Interviewer: How does an antibody grip a patch full of charged side chains that water already solvates well? That is the problem on this lactose/cellobiose-specific IIB subunit of the Anaerococcus PTS system.

The target sequence: MKILVLCANGIATSILMKEVIKKAFEELNYKGELEIDHGSIKDRSPIDEDVDLIFCAKNFEDNFEKEIESGIKVIGLQNILSTDEAKEKIIEHSLNK

The starting Fv, with VH and VL each numbered sequentially: VH: EVQLVESGGGLVQPGGSLRLSCAASGLTLSKHSLRWVRQAPGKGLEWVSLIYKHGIIYYADSVKGRFIISRHNSKNILYLQMNSLRAEDTAVYFCARQGSRGGLAVWGQGTAVTVSA VL: DIQLTQSPSFLSASVGDRVTITCRASQGIYNYRAWYQQKPGRAPKLLIYAGSNLQSGVPSRFSGSGSGTVFTLTISSLQPEDFATYYCQQEYTHSATFGQGTKLEIK

Predicted structure:
């Protein structure tokens, strides 16, 4: 599964958010392959077609209309540093296999 | 070498139909997002239709309901079925492969469609 | 819909000149933008994608820059083979709008 984590803040925050998502999958005992990358919403470019899933802050969820319509799943987090919230969203969307 | 080759253009009367084909070599069409783009004589480029890699389809408002994009995976051909043709559909029609990170990276040479009474 | 306006519509320049073509979008499009070159009777050729990335096989004298609603194509030293029509494109929406074109002629 190929995941892109997008953050509006600086690169350090995007790395922290990436680690939160990685930890959430680990704590749910995800057994599949994960490829997780990070980027900036401010310098947004066309998303690689191989991406399955985007995590971002909740208030940016609607900025990905084209990506959603192209078949990419987009999940917004209220607290981008909350492992517990990330786990809840992963379970809610049935991503924890 | 990667190639896209369009065919099926010609002269047709208003209200008629044509099916355009775009044959691909050196790439697998089902692994890419694909577009039809047209250019009327003396005019600029106008997008017509899009099929995303995962099969979701969009049309320009000017052709919606009249044109049908499709692809035949085993033949590696992209199609554009054009129905209820109008004079304003007169153009050279190009097929193009969307680059995975943006832009239309590969283009065919085009096929001409003329809609005239 | 997102509209793109190119300027100038027509440009005449000499070999060796630095040439800049501007594209203005009706709303912000981030780096969902591209530039194409088209010669008479031929298909367009991708030059710049995703803002400023140079397409493979395109000479390094071509560059793209800009942000938000305004972006540019620059040819740092015009060559005889560069006379053509140039189009900008947005890809922020699925309706990938093109600019009206800029015809570049050599004096």
């Amino acid at each position: 599964m190929k995941i892109l984590v997008l953050c509006a803040n600086g690169i350090a925050t995007s790395i922290l958010m990436k680690e939160v998502i990685k930890k959430a999958f680990e704590e749910l005992n995800y057994k599949g392959e994960l490829e997780i990358d990070h980027g900036s919403i401010k310098d947004r470019s066309p998303i690689d077609e191989d991406v399955d899933l985007i995590f971002c802050a909740k208030n940016f969820e609607d900025n990905f209309e084209k990506e959603i319509e192209s078949g990419i799943k987009v999940i917004g987090l209220q607290n981008i540093l909350s492992t517990d919230e990330a786990k809840e969203k992963i379970i809610e969307h049935s991503l924890n296999k | 070498e990667v190639q896209l080759v369009e065919s099926g253009g010609g002269l047709v009367q208003p209200g008629g139909s044509l099916r355009l084909s775009c044959a691909a070599s050196g790439l697998t069409l089902s692994k890419h997002s694909l577009r039809w783009v047209r250019q009327a004589p003396g005019k600029g480029l106008e997008w017509v239709s899009l099929i995303y890699k995962h099969g979701i389809i969009y049309y320009a408002d000017s052709v919606k309901g009249r044109f049908i994009i499709s692809r035949h995976n085993s033949k590696n051909i992209l199609y554009l079925q054009m129905n209820s043709l109008r004079a304003e559909d007169t153009a050279v029609y190009f097929c193009a492969r969307q680059g995975s990170r943006g832009g239309l990276a590969v283009w065919g040479q085009g096929t001409a469609v003329t809609v005239s009474a | 819909d997102i509209q793109l306006t190119q300027s100038p519509s027509f440009l005449s320049a000499s070999v060796g000149d630095r040439v800049t073509i501007t594209c203005r979008a009706s709303q912000g499009i981030y780096n969902y933008r591209a530039w194409y070159q088209q010669k008479p009777g031929r298909a367009p050729k991708l030059l710049i994608y995703a803002g400023s990335n140079l397409q493979s096989g395109v000479p390094s004298r071509f560059s793209g820059s800009g942000s938000g609603t305004v972006f540019t194509l620059t040819i740092s030293s015009l060559q005889p083979e560069d006379f053509a029509t140039y189009y900008c494109q947005q890809e922020y929406t699925h309706s990938a709008t093109f600019g009206q074109g800029t015809k570049l002629e050599i004096k």

Designer: The site is a largely acidic target loop, D43 to D50, beside a helix bearing K66, E69 and S70. All structures and outcomes here are computed predictions, untested by experiment. Each candidate is compared with the template, the best design so far.

Interviewer: Does binding get worse or better with VH Q98R?

Designer: Better, by the prediction, so this becomes the template. Q98, in CDR-H3, only grazes target E49. Arginine forms a salt bridge with E49 and a hydrogen bond to the backbone of target I47. Its long, positively charged side chain plausibly suits a loop offering both carboxylates and carbonyls.

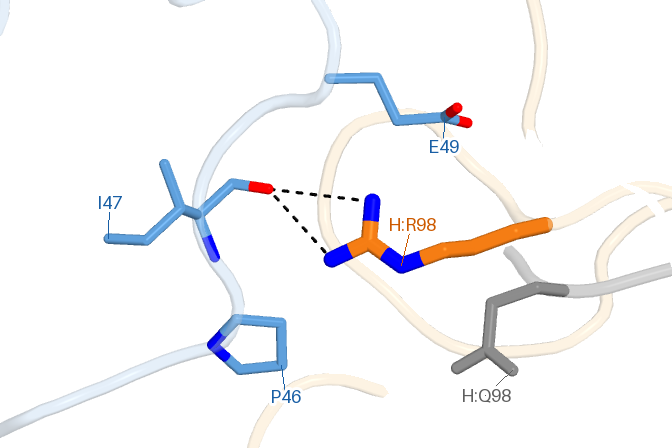
VH Q98R beside target P46, I47 and E49, with the old side chain gray, the new one orange and target residues blue. Only one of the repeated predictions is pictured each time, with dashes for its possible hydrogen bonds; some don't hold up in repeat predictions, and the text doesn't count them.

Interviewer: Does VH K53I with VL Y30F favour binding or disfavour it?

Designer: Neither, the prediction suggests, and the template stays. In CDR-H2, K53 trades a hydrogen bond to the target's E49 backbone for isoleucine packing against E49 and D50. In CDR-L1, F30 rests on target R44 as tyrosine does. Backbone bonds from VH S33 and S100 to E49 disappear while VH H54 gains one to target V51, so the changes may cancel.

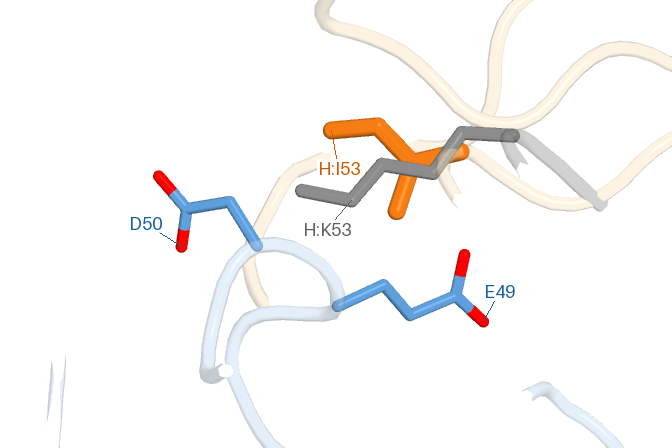
VH K53I beside target E49 and D50.

Interviewer: Better, worse or a tie for VH S33L with VH Y52Q?

Designer: Worse, as modelled. S33, in CDR-H1, hydrogen-bonds to target E49 through both backbone and side chain, whereas leucine hardly reaches it. At 52, in CDR-H2, glutamine keeps tyrosine's contact with target S70. The lost serine bonds are a plausible cost, though the mutations come together.

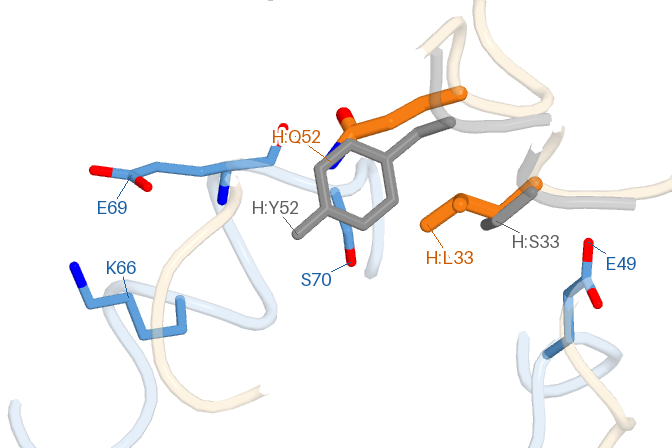
VH S33L and Y52Q with target E49, K66, E69 and S70.

Interviewer: Suppose we introduce VH R98Y and VL T93L. What happens to binding?

Designer: Predicted binding falls sharply, and no reliable pose emerges. Tyrosine cannot replace arginine's salt bridge to target E49, while T93, in CDR-L3, only brushes target K66 in the template. I suspect the arginine loss, but this pair cannot establish that.

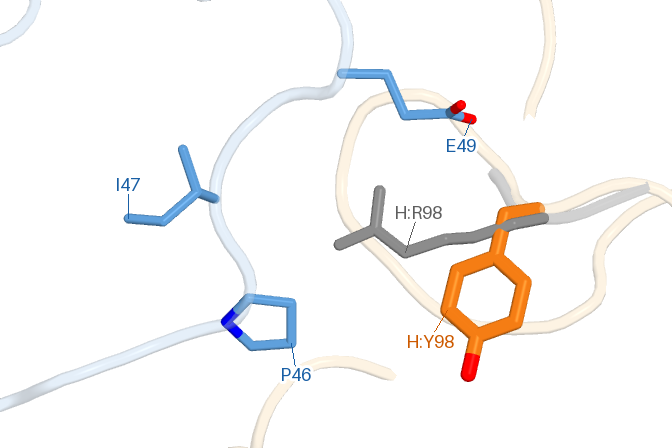
VH R98Y, laid onto the template's pose, near target P46, I47 and E49.

Interviewer: Does VH S33Y with VH Y52H help or hurt?

Designer: It is predicted to hurt. Y33 lies against target E49 without serine's hydrogen bonds, and H52 still meets target S70. Both bulky replacements at 33 lose those bonds, which hints that a small polar residue fits, but each comes with a change at 52.

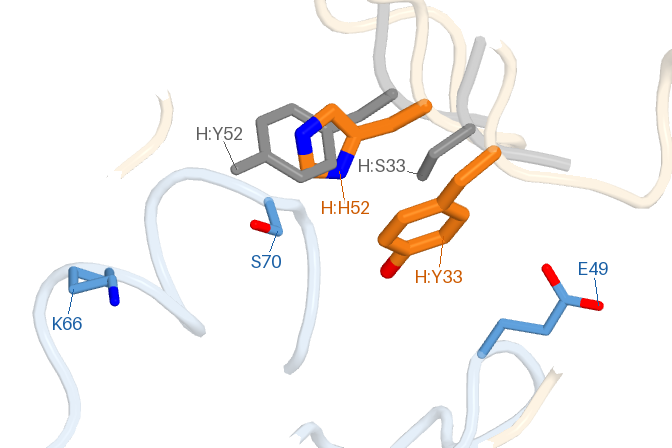
VH S33Y and Y52H with target E49, K66 and S70.

Interviewer: Is VH R98Y alone worse or better?

Designer: Far worse in the prediction, again with no dependable pose. This mutation is therefore enough, without VL T93L. A neutral, rigid ring apparently cannot stand in for a flexible cation that reaches both target E49 and the I47 backbone.

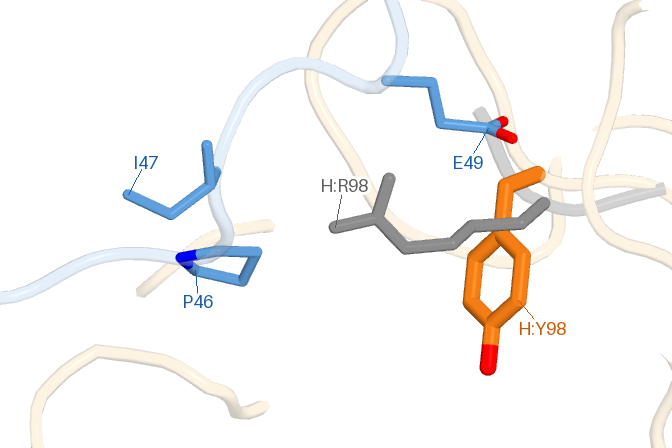
VH R98Y alone, superposed on the template's pose, with target P46, I47 and E49.

Interviewer: Is binding favoured or disfavoured by VL Y32F?

Designer: Neither, as computed, so tyrosine stays. Y32, in CDR-L1, hydrogen-bonds to target R44, E67 and the S45 backbone. Phenylalanine loses these bonds but still lies across R44, S45 and P46. The ring seems to matter more than the hydroxyl, perhaps because water serves those partners equally well.

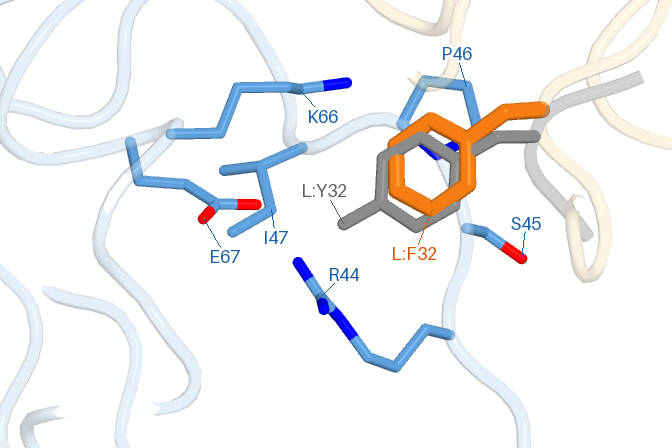
VL Y32F among target R44, S45, P46, I47, K66 and E67.

Interviewer: How would you tag VH H54R with VH I56N: better, worse or tie?

Designer: A predicted tie, leaving the template unchanged. In CDR-H2, R54 keeps histidine's packing on target G71 and adds a salt bridge to D52 and hydrogen bonds to the E49 and V51 backbone. N56 swaps isoleucine's packing on target S70 for a bond to the E69 backbone. The extra polar contacts may only repay the cost of shedding water and losing that packing.

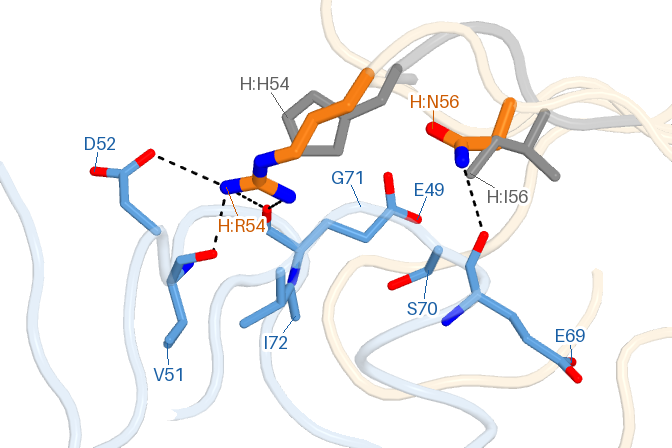
VH H54R and I56N with target E49, V51, D52, E69, S70, G71 and I72.

Interviewer: What happens to binding with VH Y58S and VH R98I?

Designer: It is expected to drop steeply, and the pose becomes uncertain. In the template, Y58 of CDR-H2 hydrogen-bonds to target E69, which serine is probably too short to reach. Isoleucine at 98 offers target E49 no charge. That agrees with R98Y, although either mutation could contribute.

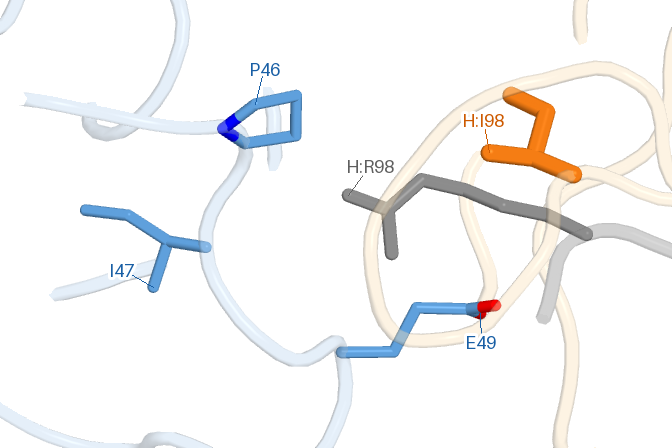
VH R98I near target P46, I47 and E49.

Interviewer: Does VH R101I with VL N31E help or hurt?

Designer: It hurts badly in the prediction. N31, in CDR-L1, hydrogen-bonds to the target's R44 backbone and packs against S45, while glutamate just lies against P46. In CDR-H3, I101 packs on target D48, which arginine only skims. VH R98 also loses its bond to target I47. Both mutations make the binder more negative, which probably suits this acidic loop poorly.

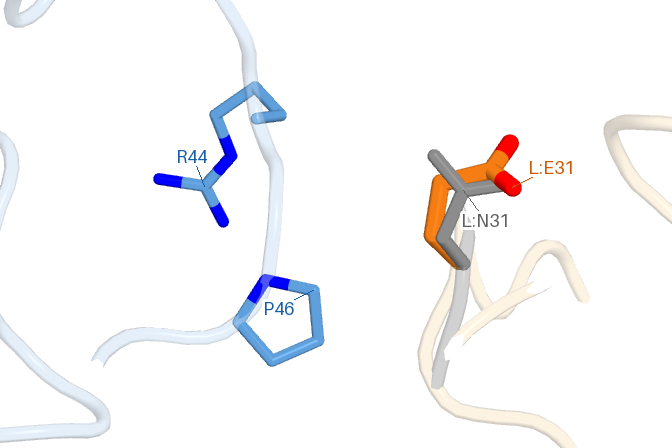
VL N31E near target R44 and P46, with the old binder laid onto the new pose.

Interviewer: Is binding worse or better with VH G102R and VL N31D?

Designer: Much worse, as modelled, with no trustworthy pose. Aspartate keeps asparagine's size but replaces its hydrogen-donating amide with a charge that could repel the target's backbone carbonyls around R44. G102, in CDR-H3, sits just by target P46, where arginine may lack room. I cannot separate these effects.

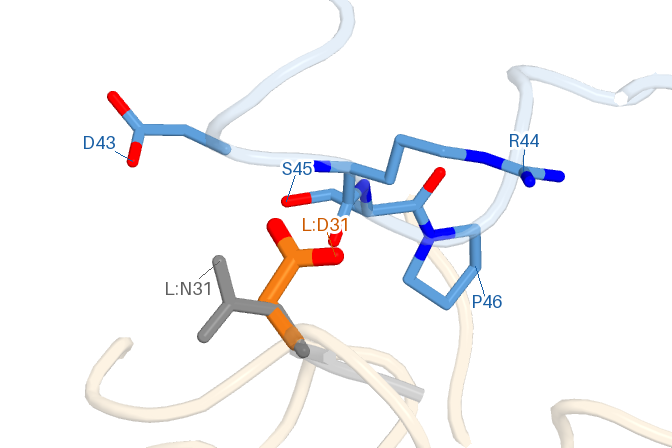
VL N31D, laid onto the template's pose, beside target D43, R44, S45 and P46.

Interviewer: Does VH R98Q with VH G99A favour binding or disfavour it?

Designer: The prediction strongly disfavours it and yields no convincing pose. Reverting to glutamine gives up arginine's hold on target E49 and I47. Yet the starting design docks with Q98, so alanine may add harm by restricting CDR-H3 at a glycine that only skirts E49.

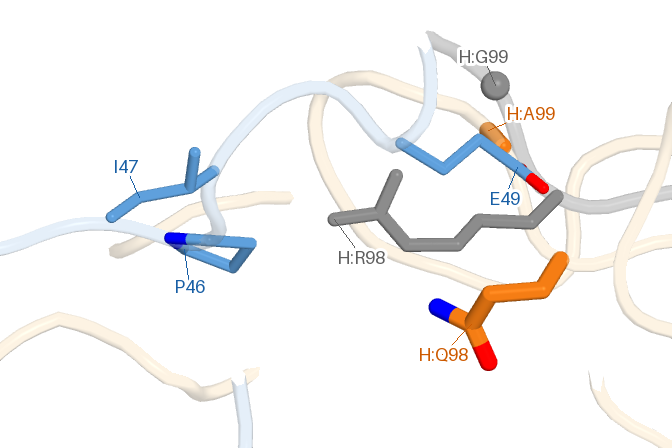
VH R98Q and G99A with target P46, I47 and E49.

Interviewer: Better, worse or tie for VL E91K with VL A96G?

Designer: Better, as computed, and both enter the template. In CDR-L3, E91 bonds through its backbone to target K66, whereas lysine makes only glancing contact. Position 96 has no lasting target contact either way. Elsewhere, VH R35 gains a salt bridge to target E49, and VH S33 and Y52 pack against it, though some backbone bonds go. The benefit may be indirect, and neither mutation can claim it alone.

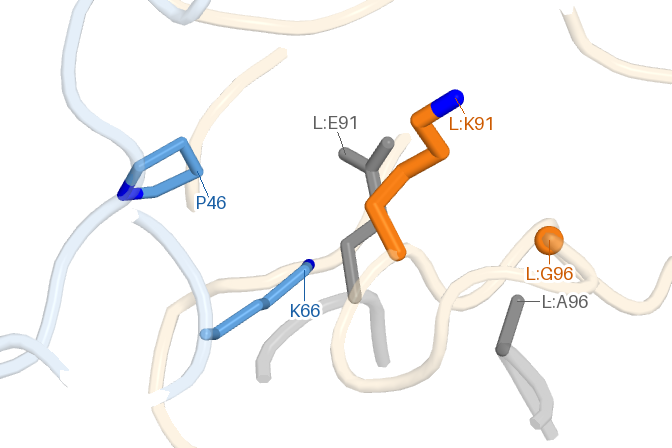
VL E91K and A96G with target P46 and K66.

Interviewer: Suppose we introduce VL K91E and VL H94Y. What does binding do?

Designer: It decreases in the prediction, so neither is kept. H94, in CDR-L3, hydrogen-bonds to target E69, which tyrosine scarcely contacts. Position 91 only grazes target K66 with either residue, and VH R35 loses its bridge to target E49. Either lost interaction might explain the decline.

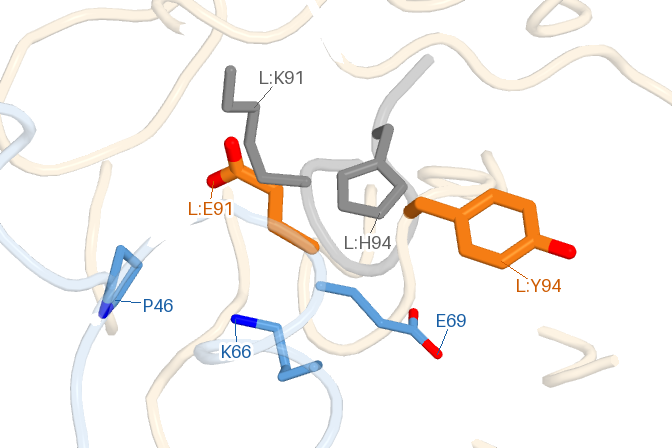
VL K91E and H94Y with target P46, K66 and E69.

Interviewer: Does VH Y52F with VL N31F help or hurt?

Designer: It is predicted to hurt greatly. F52 preserves tyrosine's packing on target E49 and S70. F31, however, loses asparagine's hydrogen bonds to target R44 and S45, and VH S100 lets go of target D48. Charge alone cannot explain position 31, since a neutral ring also accompanies a large loss. The small amide may be what counts, though it is never changed alone.

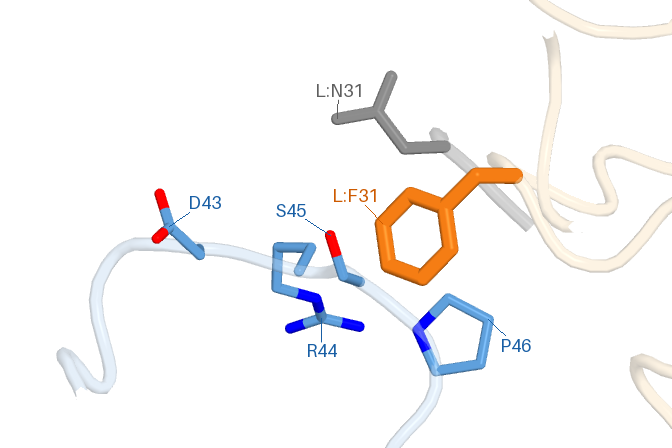
VL N31F beside target D43, R44, S45 and P46.

Interviewer: Does binding get worse or better with VH Y58K and VL K91E?

Designer: Better, by the prediction, and this becomes the template. Y58 by now only brushes target E69, and lysine makes no persistent contact. E91 regains its backbone bond to target K66, and VL Y32 bonds to the target's S45 backbone, though VH R98 comes close to the like-charged K66. Lysine at 58 might attract the acidic surface from a distance, but the contacts do not settle this. Since K91E appears in both a loss and a gain, its context seems to matter.

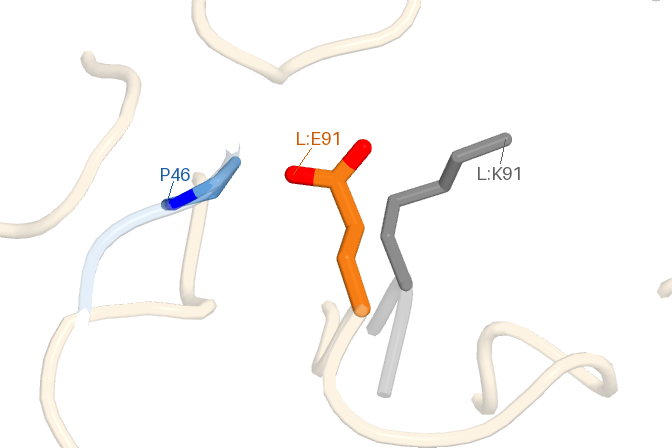
VL K91E near target P46.

Interviewer: Which design comes out best overall?

Designer: That last one, which carries VH Q98R, VH Y58K and VL A96G, with VL E91 restored. Its interface is confidently modelled, and it is predicted to bind far better than the start.

Its sequences: VH: EVQLVESGGGLVQPGGSLRLSCAASGLTLSKHSLRWVRQAPGKGLEWVSLIYKHGIIKYADSVKGRFIISRHNSKNILYLQMNSLRAEDTAVYFCARRGSRGGLAVWGQGTAVTVSA VL: DIQLTQSPSFLSASVGDRVTITCRASQGIYNYRAWYQQKPGRAPKLLIYAGSNLQSGVPSRFSGSGSGTVFTLTISSLQPEDFATYYCQQEYTHSGTFGQGTKLEIK

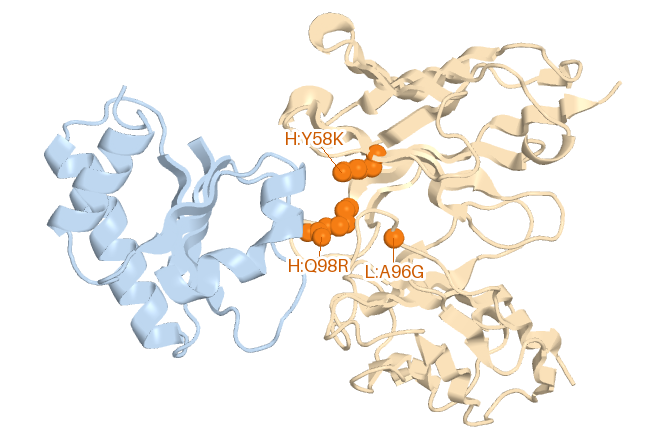
The whole final complex, with the target pale blue, the binder pale orange and side chains that differ from the start as orange spheres.

Interviewer: So what does this target want from a binder?

Designer: The predictions favour cations and hydrogen-bond donors along the acidic loop. The clearest case is arginine at VH 98, which engages target E49 and the I47 backbone, with VH R35 also pairing with E49. They favour keeping a small polar residue at VH 33 by target E49 and D50, asparagine at VL 31 along the R44 backbone, and histidine at VL 94 for target E69, although these inferences rest on paired mutations. VL 32 is well served by an aromatic ring over target R44 to P46, with the hydroxyl optional. VH 53, 54 and 56 appear more tolerant, and extra polar contacts there bring no clear gain.

The predictions argue against losing the charge at VH 98 and, less certainly, against bulk at VH 33, acidic or aromatic residues at VL 31, and replacing the CDR-H3 glycines at VH 99 and 102.